Designing a nanobody against NADH-quinone oxidoreductase subunit F

The starting design is a 126-residue nanobody modelled against a sequence from Bacteroidales NADH-quinone oxidoreductase subunit F. Nothing here was measured: all structures and effects on binding are computed predictions.

Target: METKIKDITGAEITVTDLKEAVRQCRECLASPYLMPSGHTVGENHAYMLRQLLALQRRKREHGGQRP

Starting nanobody: EVQLVESGGGLVQPGGSLRLSCAASGFTFSLYNMYWVRQAPGKGLEWVATISYSGALIYYVDSVKGRFTISRDNAKKSLYLQMNSLRAEDTAVYYCARGKDGFFDPEPTEAELDYRGQGTLVTVSS

Numbering runs sequentially along each chain, with no antibody scheme. The binder's CDR2 lies along a target strand, with A56 and I58 making backbone hydrogen bonds to target T16 and T14. Binder A56 also rests against E20 and A21 of a target helix, while binder L57 and Y59 meet target I13. Binder S52 and S54 hydrogen-bond to target Q24, and binder Y53 to target E27. In CDR3, F103, F104 and P106 touch target S31, H45 and I13, respectively.

Each variant is made from, and compared with, the working design, meaning the best so far.

1. Problem: What does G102R, in CDR3, do to the starting design? Solution: It brings a large predicted gain and is carried forward. The glycine has no lasting contact, whereas arginine forms a salt bridge with E27 on the target helix, apparently outweighing the like charge of nearby target R23. Binder F103 gains contact with target V41, and binder F104 shifts its packing from target H45 to I13.

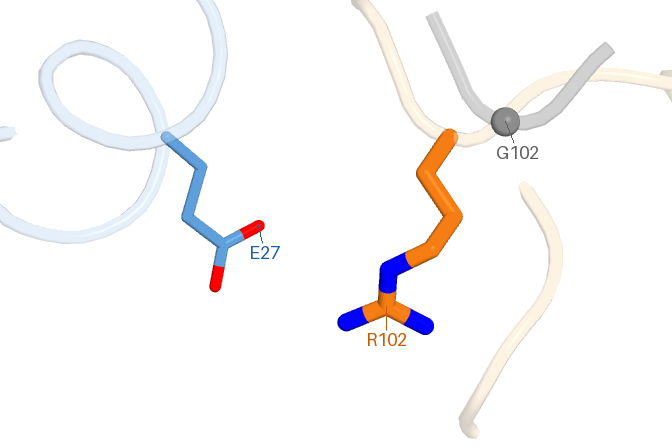
G102R beside target E27, with the old side chain gray, the new one orange and target residues blue. Throughout, dashed lines are the polar contacts of just the one model drawn; some don't hold up in repeat predictions, and the text doesn't count them.

2. Problem: How do G55Q in CDR2 and R102A in CDR3 fare together? Solution: The variant ranks far worse and is dropped. In the working design, the G55 backbone hydrogen-bonds to target T16 and R102 pairs with target E27. The variant cannot be placed reliably on the target. Alanine cannot form the salt bridge, a plausible cost, but the glutamine may contribute too.

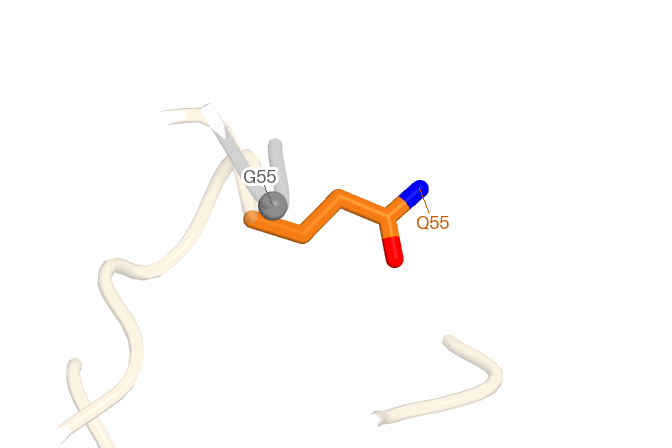
G55Q, with no target residue near enough to draw.

3. Problem: What follows from pairing I58Y with F104S? Solution: Computed binding falls sharply, so neither stays. Binder I58 lies against target T14 and T16, while binder F104 covers target I13 and bonds through its backbone to target H45. No dependable pose emerges for the variant. Extra bulk along the strand or the loss of a nonpolar ring could be responsible.

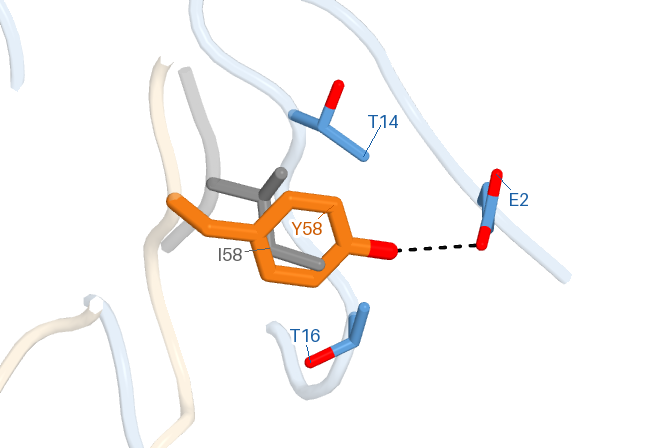
I58Y with target E2, T14 and T16.

4. Problem: Two CDR3 aspartates change, as D101R and D105E. What is the effect? Solution: The variant ranks better and becomes the working design. D101 has no steady partner, but R101 lies against target Y33, an aromatic residue of the kind arginine often favors. D105 grazes target M35, and the longer E105 also brushes target Y33 and P36. Neither mutation can take the credit alone.

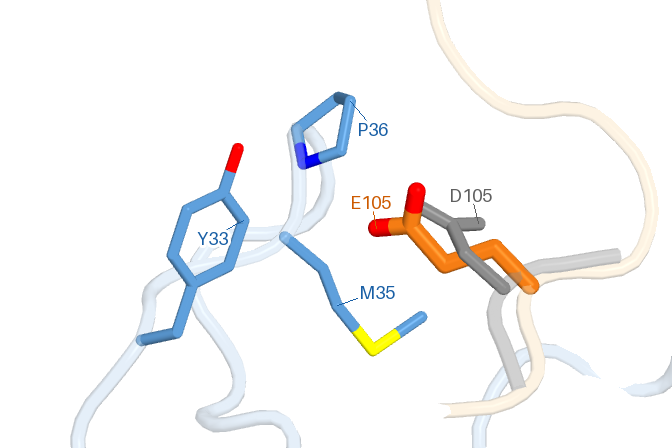
D105E near target Y33, M35 and P36.

5. Problem: What if tyrosine enters both loops, through A56Y and F104Y? Solution: The predicted loss is large, and both are discarded. The methyl group of A56 fits against target E20 and A21, where a ring may lack room. F104Y adds a polar hydroxyl to the ring that meets target I13. With the variant's placement uncertain, neither explanation is established.

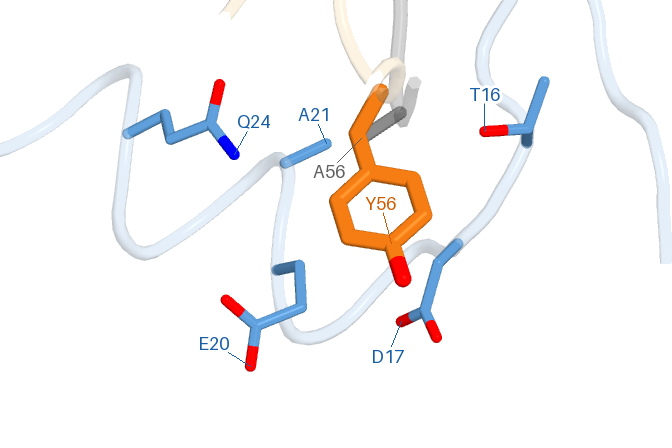
A56Y among target T16, D17, E20, A21 and Q24.

6. Problem: How does L31D, in CDR1, compare? Solution: It is predicted to be harmless, ranking about the same, and the working design keeps L31. Neither leucine nor aspartate makes a lasting target contact, which probably explains why so different a side chain matters so little.

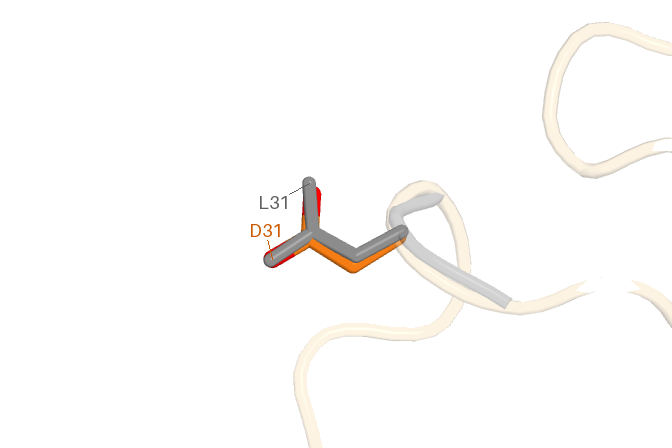
L31D, with no target residue within drawing range.

7. Problem: What comes of combining G55Y and E105Y? Solution: The pair ranks far worse and is set aside. Y55 keeps the backbone bond to target T16 and adds packing and a hydrogen bond with target D17. Y105 trades light contact with target Y33, M35 and P36 for a glancing one with L34. Binder Y59 gains target E12, while binder F103 loses target C28. These contacts do not explain so large a drop.

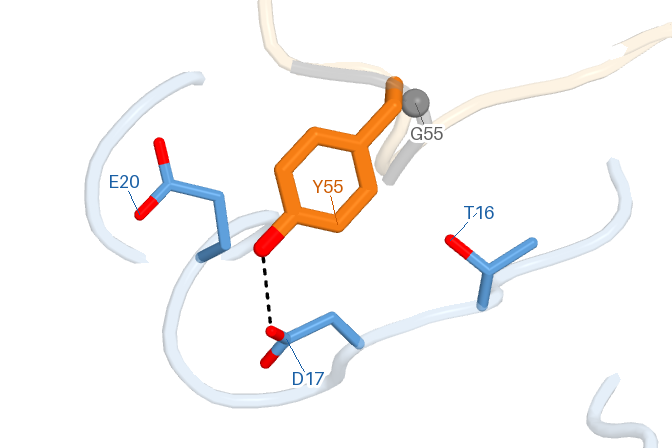
G55Y with target T16, D17 and E20.

8. Problem: F103G replaces a CDR3 phenylalanine with glycine. How does the design respond? Solution: Computed binding goes up, and G103 is kept. The ring sits against target C28, Y33 and V41, whereas glycine only skims target C28, V41 and H45. Binder E105 now settles against target V41. Perhaps a smaller, more flexible residue lets the loop seat better, though the contacts alone do not show this.

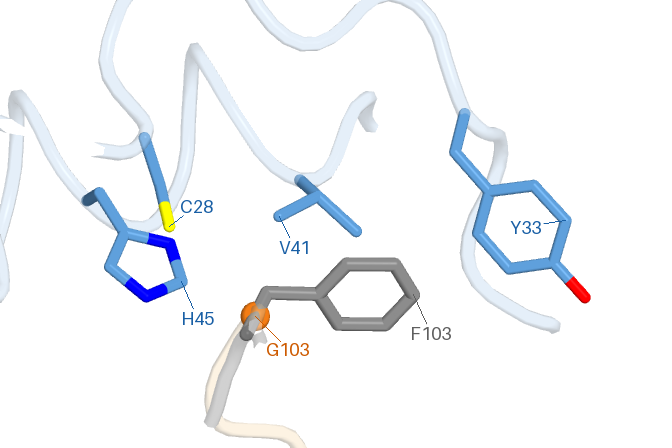
F103G among target C28, Y33, V41 and H45.

9. Problem: What does a larger aromatic ring do in F104W? Solution: It ranks worse, so F104 stays. Tryptophan preserves the packing against target I13 and the backbone bond to target H45, and also reaches target M48. The added contact leaves the loss unexplained, although the larger ring may fit less comfortably.

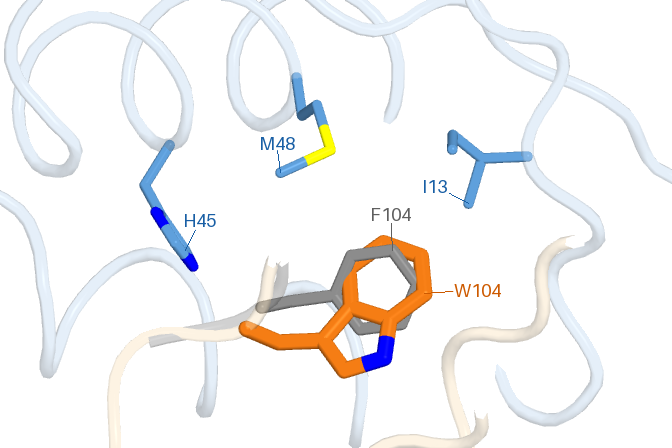
F104W with target I13, H45 and M48.

10. Problem: How does A56R fare on its own? Solution: It is predicted to be very harmful and is rejected. Alanine sits where the binder backbone pairs with target T16, facing target E20 and A21. Arginine might in principle pair with that glutamate, but the variant has no trustworthy pose, suggesting too little space for a long side chain.

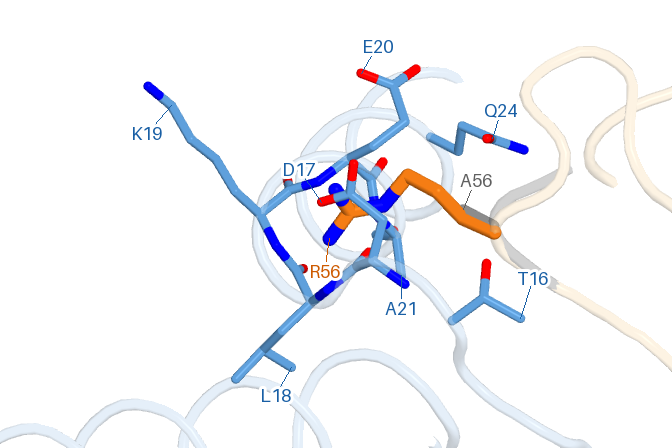
A56R laid onto the working design's pose, with target T16, D17, E20, A21 and Q24 among the residues drawn.

11. Problem: What happens when CDR2 neighbors change together, as A56Q and L57N? Solution: Computed binding drops steeply, and the working design stands. A56 contacts target E20 and A21, and L57 spans target I13 and A21, linking strand and helix. The new contacts cannot be modelled with confidence. Glutamine may crowd the helix, and polar asparagine may suit the nonpolar patch poorly.

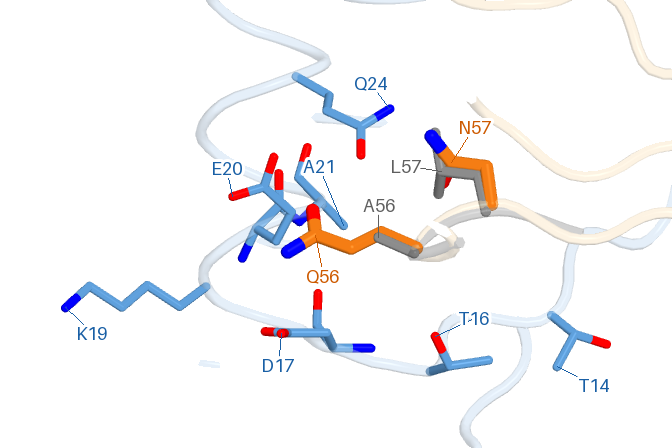
A56Q and L57N overlaid on the working design's pose, near target T14, T16, E20, A21 and Q24.

12. Problem: Where does P106E, in CDR3, rank? Solution: It ranks worse, and proline is retained. P106 rests on the nonpolar target strand residues A11 and I13. Glutamate instead hydrogen-bonds to target T9 and comes close to target D7. Lost packing and repulsion between the two acids probably outweigh the new bond, even though binder E105 gains contact with target Y33.

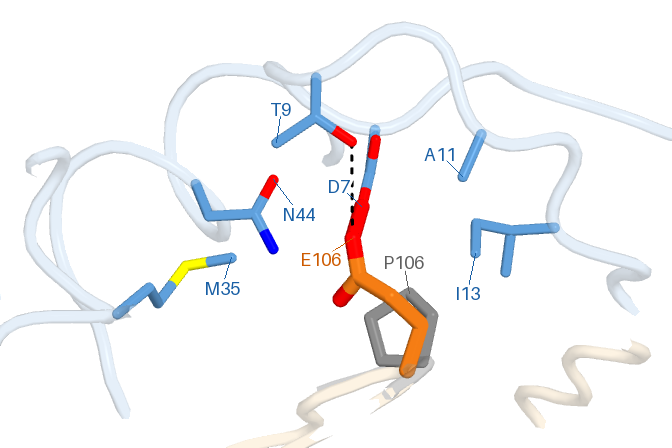
P106E with target D7, T9, A11, I13, M35 and N44.

13. Problem: What is the effect of a short acidic side chain, through A56D? Solution: A large predicted loss follows, and alanine stays. The variant's position on the target is unresolved. Aspartate would put negative charge where alanine touches target E20 and A21. Since arginine also fares badly here, size or burial of charge seems a better general explanation than repulsion alone.

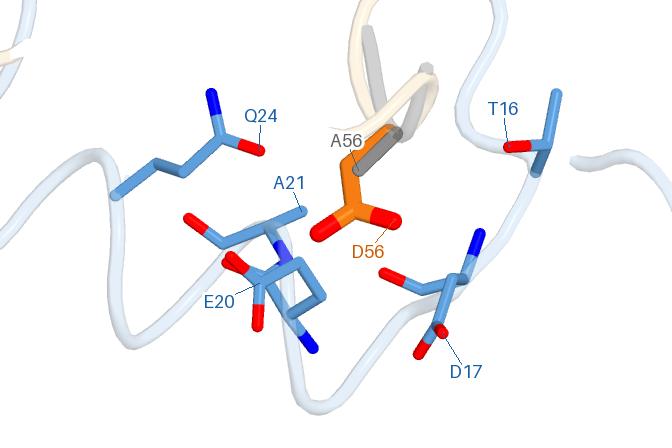
A56D placed on the working design's pose, with target T16, D17, E20, A21 and Q24.

14. Problem: Further along CDR3, what does T109W do? Solution: Computed binding goes down, and the mutation is left out. Threonine and tryptophan both merely graze target P36, so the ring adds no real packing. Binder P106 also loses contact with target A11, hinting that the bulk disturbs the loop.

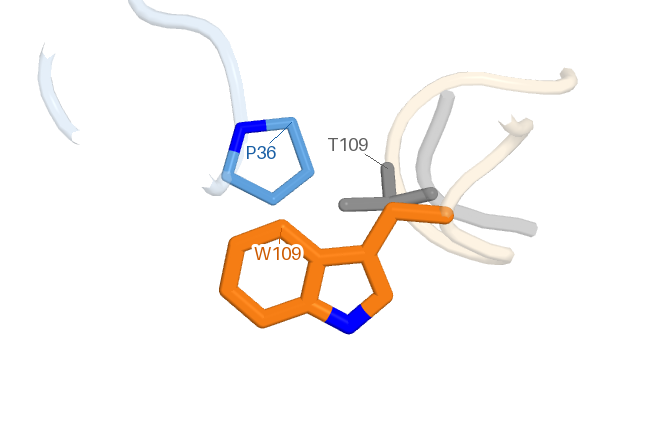
T109W beside target P36.

15. Problem: How does the nonpolar replacement R101L compare? Solution: It is predicted to be harmful, so R101 remains. In the working design, arginine both lies against target Y33 and hydrogen-bonds to it, while leucine finds no stable partner. Binder R102 also loses its salt bridge to target E27, and binder P106 its contact with target A11. R101 may therefore help position the rest of CDR3.

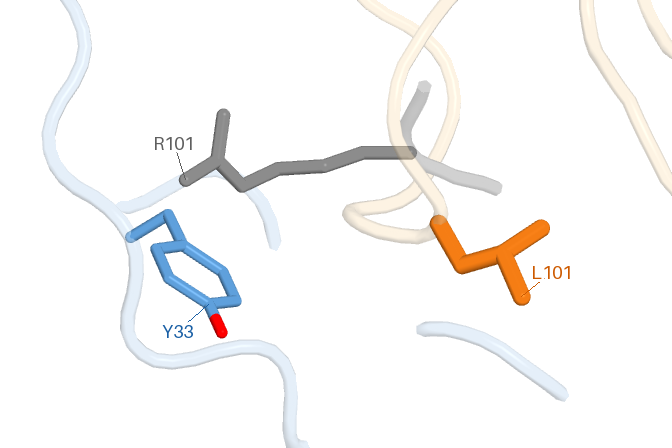
R101L beside target Y33.

16. Problem: What results from reversing a charge with R102D? Solution: The variant ranks far worse and is not adopted. The salt bridge to target E27 disappears, and aspartate makes no persistent contact in its place. Together with G102R, this suggests that a positive side chain able to reach that glutamate is central to the predicted interface.

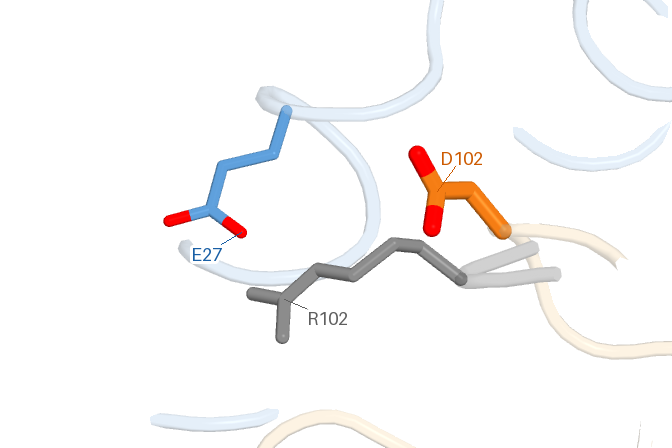
R102D beside target E27.

17. Problem: How do A56T and I58H fare together in CDR2? Solution: They bring a large predicted loss, and neither is kept. Both backbone bonds survive, and T56 still touches target E20 and A21, but H58 keeps packing only with target T16, giving up T14. Binder S54 and L57 lose their packing with target E20 and A21, respectively, and binder framework residue K65 loses a salt bridge to target E12. The loop seems to sit less snugly, through either mutation or both.

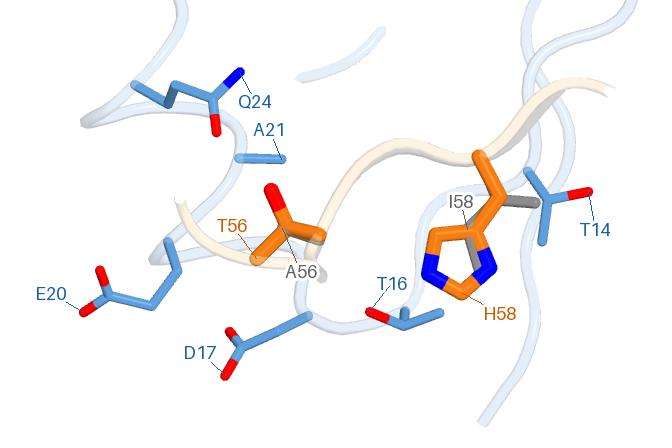
A56T and I58H with target T14, T16, D17, E20, A21 and Q24.

The best design overall carries D101R, G102R, F103G and D105E. It ranks far better than the start, and its interface is predicted with confidence.

Final nanobody: EVQLVESGGGLVQPGGSLRLSCAASGFTFSLYNMYWVRQAPGKGLEWVATISYSGALIYYVDSVKGRFTISRDNAKKSLYLQMNSLRAEDTAVYYCARGKRRGFEPEPTEAELDYRGQGTLVTVSS

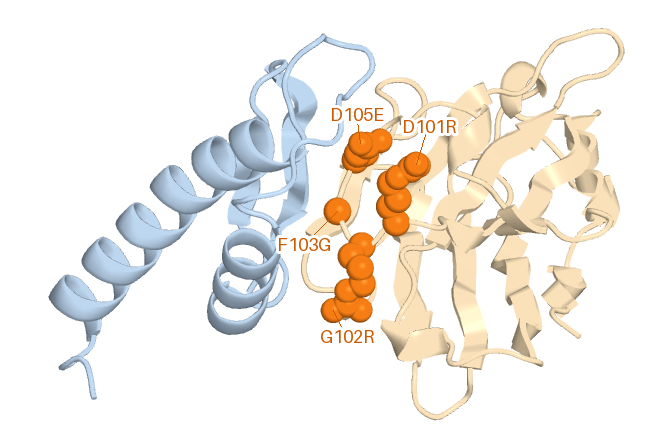
The final complex, with the target pale blue, the binder pale orange and side chains that differ from the start as orange spheres.

Against this target, the predictions favor a compact CDR2 whose backbone pairs with target T14 and T16. That means small alanine at binder position 56, nonpolar L57 and I58 with aromatic Y59 along the strand, and hydroxyl-bearing residues at 52 to 54 facing target Q24 and E27. The evidence is firmest for A56, since binder positions 55, 57 and 58 change only in pairs and the others are never varied.

In CDR3, the predictions favor arginine at 102 for target E27, arginine at 101 for target Y33, and glycine at 103. Binder F104 and P106 supply nonpolar cover for target I13, and binder E105 meets target V41, though its own contribution is not isolated. They disfavor larger or charged residues at binder position 56, acids at 102 or 106, leucine at 101, and tryptophan at 104 or 109, even where the replacement makes a new contact.